The starting design was a 70-residue minibinder that laid two helices against its target, the pyocin activator protein PrtN from Comamonadaceae.

Target sequence: MSILTQMVLIEKHGLRVDLEGLAKILDTTPPNLRRRISEQTLQIPTYVDGGKRWADIRDVAEYLDARRAEARQMHAHGARGLEVV

Starting binder sequence: SAQERELAELSNDRSLVETRIAELKVELAAAIKDGSKAAKKNARRVRTLIKAHRIVLGDVIRAYPAVQAQ

Here is the predicted structure of the unmutated complex.
Amino acid sequence: MSILTQMVLIEKHGLRVDLEGLAKILDTTPPNLRRRISEQTLQIPTYVDGGKRWADIRDVAEYLDARRAEARQMHAHGARGLEVV
Amino acid sequence: SAQERELAELSNDRSLVETRIAELKVELAAAIKDGSKAAKKNARRVRTLIKAHRIVLGDVIRAYPAVQAQ
């Protein structure tokens, strides 16, 4: 996990984000996030506090770093497997 | 070694977070000295950011024993 990713997100969002803030970071909508939470397909932990649903900004940073790593792995696999065309 | 590299990365991360906290403390002191309504709002924002960075700093510091025990 990159400390720089955490610091960038902290500067903009603080320690935690509600679903509206999370939707902005992920370029999606709060209804879509609620659906993914209900279906257990959101890979970011969330919790309820004070009548709102939140995500810890460190968990959001970890998710973004994991997606980057996954994308880099798939790109390397595709480049190596440039094969049947 | 992998342990030495990991400890160096933790030390670099610690330095980055500590430097940012120091910058925020300067900004906080300036906002307190200003004392205007806008400066008071900015002081609350800066205090929240300092708290957030201290939490991240704590994570970095707590990682040293685990790496050293390898």

On the binder's first helix, D13 and V17 rested against target I3, while R20 lay on target M7 and formed a salt bridge with E11. On the second helix, L49, A52, H53, I55 and V56 covered a largely hydrophobic target surface made of I3, M7, I10, E11 and L15. Binder H53 also hydrogen-bonded to target E11, and binder D59 paired with target R58. Every structure and binding outcome here is a prediction from a modeled interface, not a measurement.

Each mutant was made from, and compared with, the best design up to that point, called the reference. The first changed V to A at position 46, a second-helix site with no steady target contact. Predicted affinity increased, and this mutant became the reference. The alanine made no steady contact either, and binder H53 lost its hydrogen bond to target E11, so the contacts did not explain the gain.

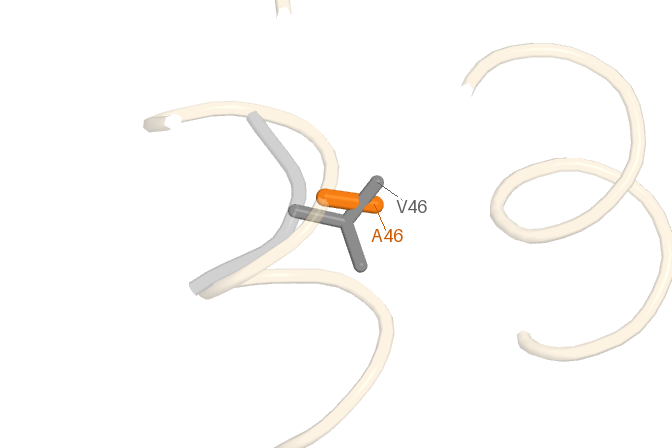
V to A at position 46, with no target residue near enough to draw; close-ups show the old side chain in gray, the new one in orange and target residues in blue. In every panel, a dashed line is a polar contact in that particular model; the description keeps to bonds found in a majority of the models.

The next mutant combined A to G at position 39 with H to Y at position 53. A39 had no lasting contact with the target, and H53 now touched only target M7. The predicted effect was positive, and both substitutions were carried forward. G39 stayed out of the interface, whereas Y53 spread across target M7, I10 and E11 and hydrogen-bonded to E11 and the backbone of M7. The larger ring probably filled this patch better, although the two substitutions were not tested apart.

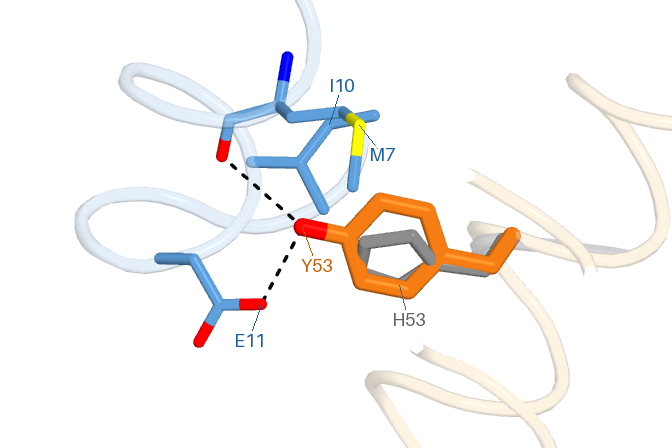
H to Y at position 53, beside target M7, I10 and E11.

Three substitutions then came together: R to D at position 20, Y to L at position 53 and V to L at position 60. R20 and Y53 had both engaged target M7 and E11, while V60 only grazed target I3. The combination was computed to be strongly unfavorable. The binder could no longer be placed reliably on the target. An acid near target E11 and the loss of the ring were both plausible causes.

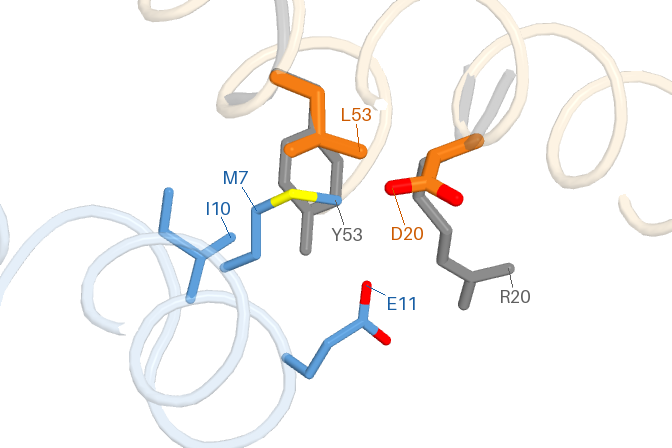
Y to L at position 53 and R to D at position 20, overlaid on the reference pose with target M7, I10 and E11.

D to M at position 59 replaced the salt-bridge partner of target R58. Predicted affinity decreased sharply. Methionine still lay against R58, but it had no charge to offer, which suggested that packing could not stand in for the ion pair.

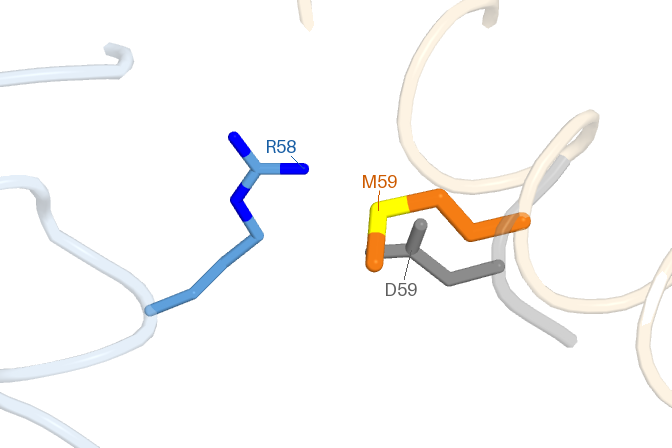
D to M at position 59, next to target R58.

Another mutant paired D to L at position 13 with A to V at position 52. The aspartate had touched target I3, and the alanine target L15. This pair was predicted to be highly damaging, and no dependable binding arrangement emerged. The branched valine may have been too bulky for a close approach between the proteins, but the substitution at position 13 could also have been responsible.

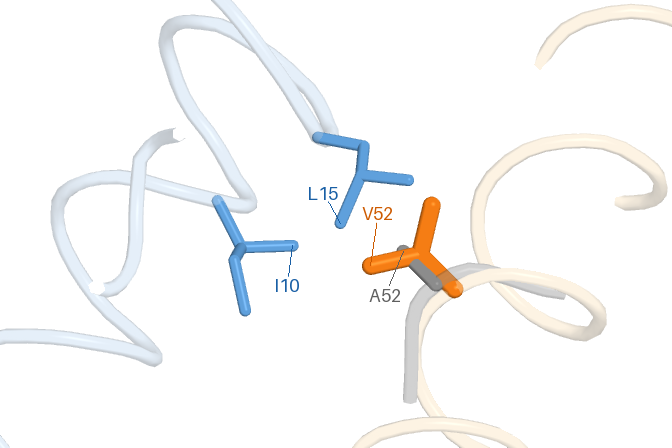
A to V at position 52, with target I10 and L15.

R to Q at position 20 altered the residue that lay along target M7 and formed a salt bridge with E11. The predicted effect was strongly negative. Glutamine kept the M7 contact but lost the salt bridge. As at position 59, the charge seemed to supply something that a neutral side chain could not.

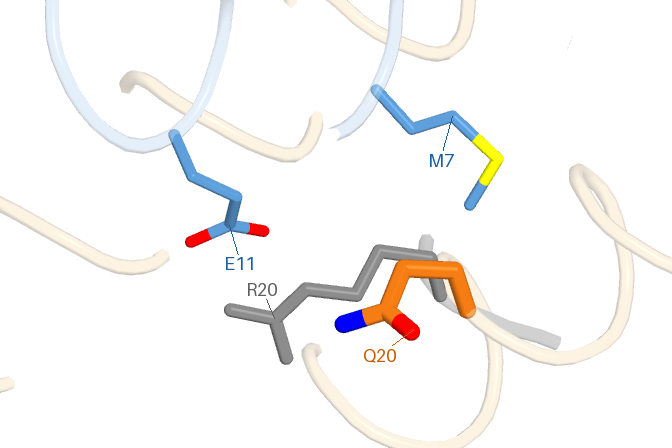
R to Q at position 20, near target M7 and E11.

D to Q at position 13 was then combined with Y to H at position 53. D13 had rested on target I3, and Y53 had spanned target M7, I10 and E11. A large decrease in predicted affinity followed. Q13 still touched I3, now joined by binder V56, but histidine reached only M7 and made neither of tyrosine's hydrogen bonds. That smaller footprint was the likelier cause, though a cost from Q13 could not be excluded.

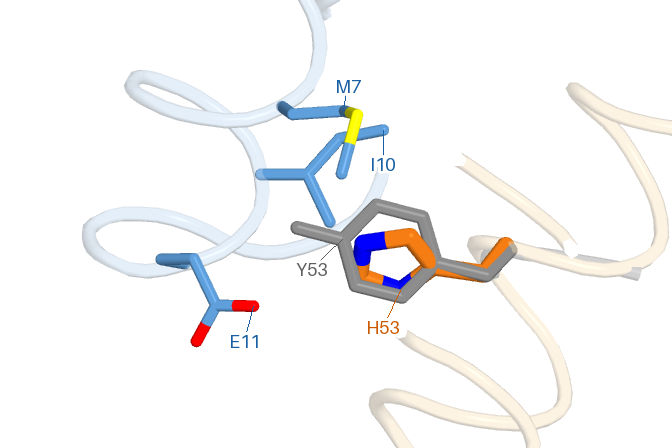
Y to H at position 53, with target M7, I10 and E11.

L to M at position 16 came with I to G at position 55. Both old residues made only glancing contact, L16 with target I3, L4 and M7, and I55 with target L15 and R58. The mutant was computed to be very unfavorable. M16 settled more fully against I3, L4 and M7, while G55 lost L15 and merely brushed R58. Glycine removes hydrophobic surface and tends to destabilize helices, which may have outweighed any benefit from methionine.

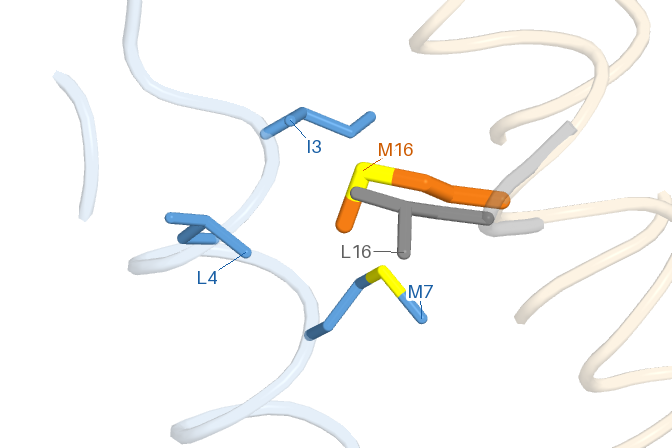
L to M at position 16, alongside target I3, L4 and M7.

L to M at position 49 changed a side chain that sat against target I10 and E11. Predicted affinity decreased. Methionine touched the same residues, so the contacts gave no clear reason, though its more flexible, unbranched chain may have been costlier to hold in place.

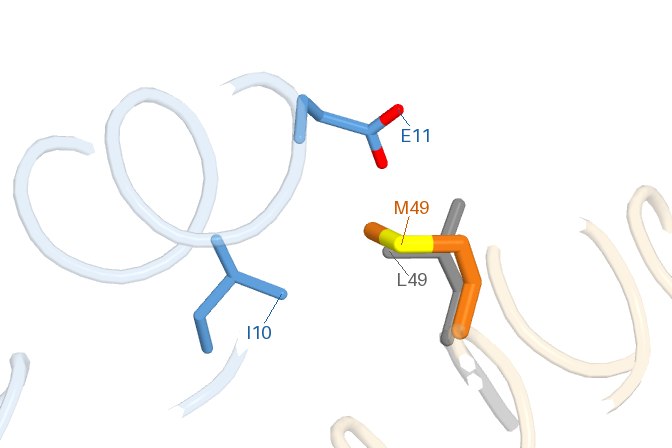
L to M at position 49, beside target I10 and E11.

D to R at position 59 again replaced the acid paired with target R58. The substitution was predicted to be severely damaging. The new arginine lay against R58, bringing two positive charges close together. Taken with the methionine result, this pointed to a need for negative charge here.

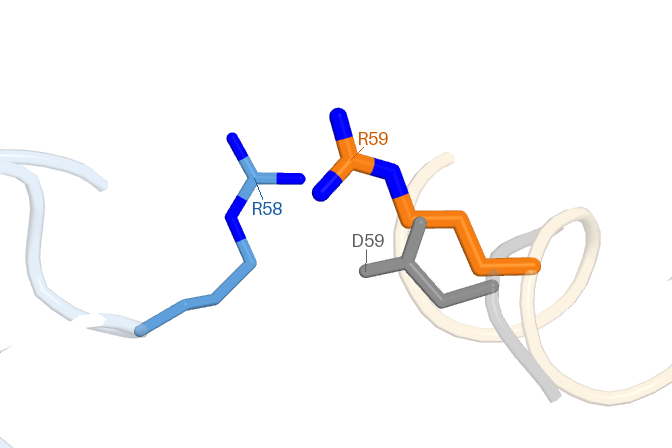
D to R at position 59, with target R58.

Y to F at position 53 removed the hydroxyl from the residue that covered target M7, I10 and E11 and hydrogen-bonded to M7 and E11. This was predicted to be tolerated, with essentially no change, and the reference kept its tyrosine. Phenylalanine preserved the packing without the hydrogen bonds, and binder V56 picked up target I3. The ring therefore appeared to matter more than the hydroxyl.

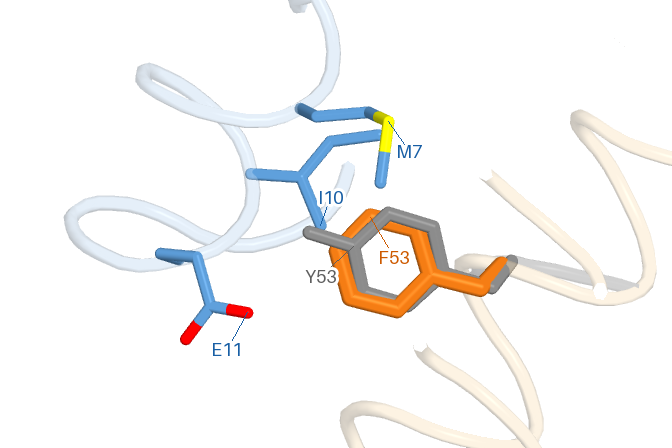
Y to F at position 53, against target M7, I10 and E11.

Y to F at position 53 was next paired with R to K at position 45. Y53 had the contacts just described, and R45 had a salt bridge to target E11 and a hydrogen bond to its backbone. Predicted affinity stayed about level, leaving the reference in place. F53 packed as before, while K45 made no steady contact. Unlike the salt bridge from binder R20, the one from R45 seemed dispensable.

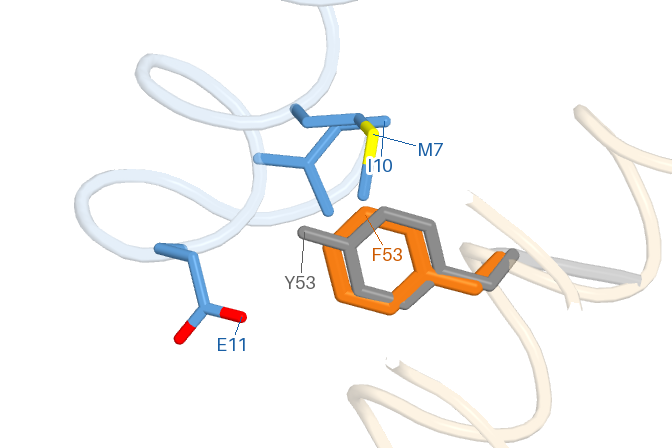
Y to F at position 53 in the double mutant, with target M7, I10 and E11.

A further mutant carried N to Q at position 42, T to S at position 48 and L to I at position 49. Of the old residues, only L49 consistently touched the target, at I10 and E11. The set was predicted to be advantageous and became the reference. Q42 and S48 made no steady contacts, and I49 kept only E11. Elsewhere, binder A52 gained target I10, and binder V56 gained target Q6 and R58. The second helix may have seated itself better, but no single substitution could be credited.

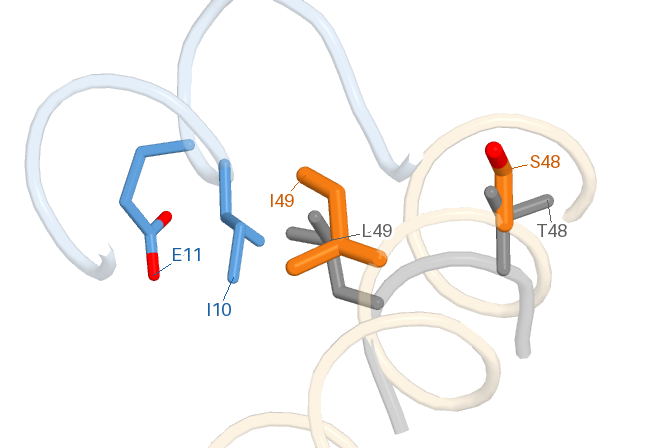
L to I at position 49 and T to S at position 48, near target I10 and E11.

On this reference, Y to V at position 53 replaced the ring lying across target M7, I10 and E11. Predicted affinity decreased steeply. Valine reached only M7, and the newly gained contacts of binder A52 and V56 disappeared. Binder L16 and V56 instead met target L4 and I3, respectively. A small hydrophobic residue apparently could not fill the ring's space.

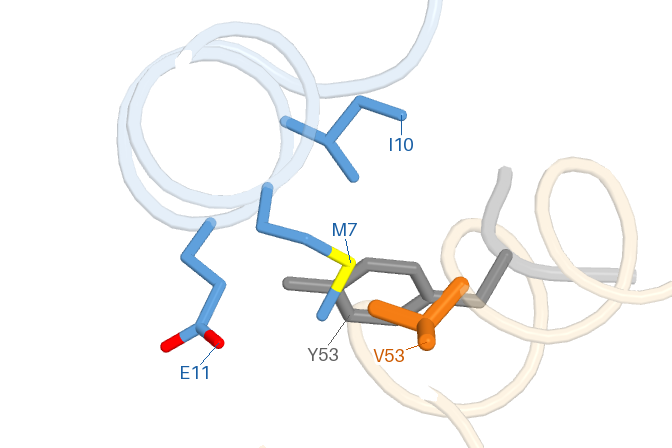
Y to V at position 53, beside target M7, I10 and E11.

V to Y at position 17 was tried with V to Q at position 56. V17 had rested on target I3, and V56 on target Q6 and R58. The predicted effect was large and negative, and the binder's placement became uncertain. Tyrosine may have crowded the interface, or polar glutamine may have suited a packed site poorly.

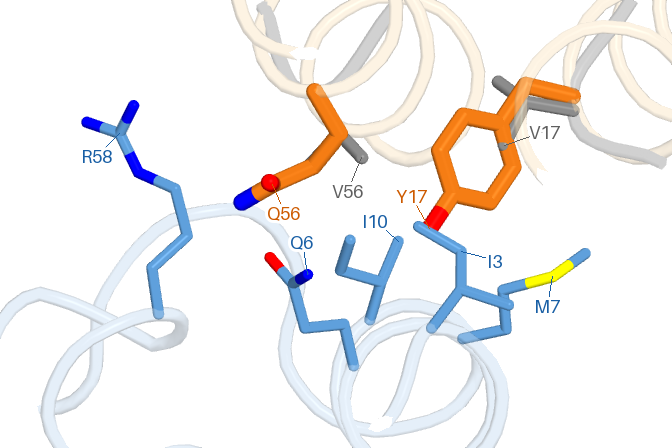
V to Q at position 56 and V to Y at position 17, overlaid on the reference pose with target I3, Q6, M7, I10 and R58.

R to G at position 20 and Y to S at position 53 together changed two residues that engaged target M7 and E11, with Y53 also covering I10. The result was computed to be highly unfavorable. No trustworthy bound structure was obtained, probably because such small residues could replace neither the salt bridge nor the ring.

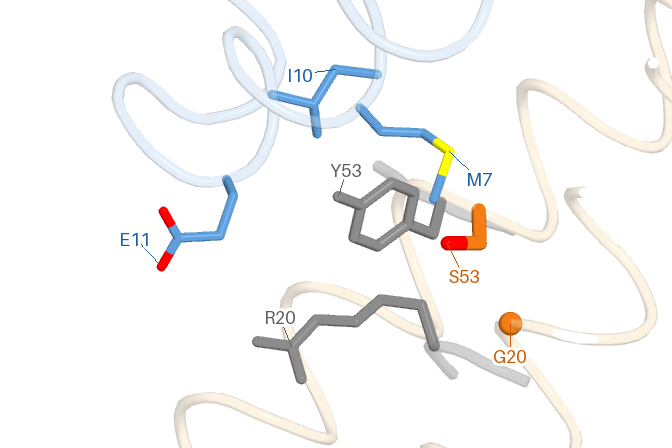
Y to S at position 53 and R to G at position 20, with target M7, I10 and E11.

The best design overall was the reference carrying G39, Q42, A46, S48, I49 and Y53. Its predicted affinity was far above that of the starting design, and its interface was modeled with confidence.

Final binder sequence: SAQERELAELSNDRSLVETRIAELKVELAAAIKDGSKAGKKQARRARSIIKAYRIVLGDVIRAYPAVQAQ

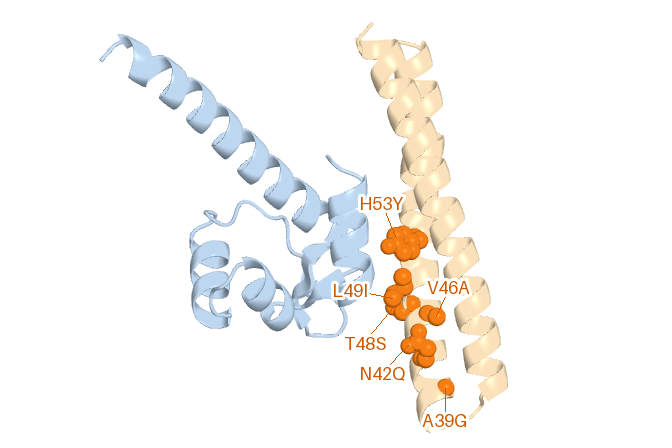
The whole final complex, with the target in pale blue, the binder in pale orange and side chains that differ from the start as orange spheres.

Overall, the predictions favored a binder that covered the target's hydrophobic patch and matched the charges beside it. That meant a large aromatic ring, Y or F, at binder position 53 over target M7, I10 and E11. It also meant a positive R at position 20 facing target E11, and a negative D at position 59 facing target R58. Around these, the favored binder kept compact nonpolar residues (V17, I49, A52, I55 and V56) and D13, although the evidence for them came mostly from combined substitutions.

The predictions argued against neutralizing either key charge, reversing the one at position 59, shrinking position 53 or placing methionine at position 49. More tentatively, they disfavored added bulk at positions 17 and 52, glycine at position 55 and a polar side chain at position 56.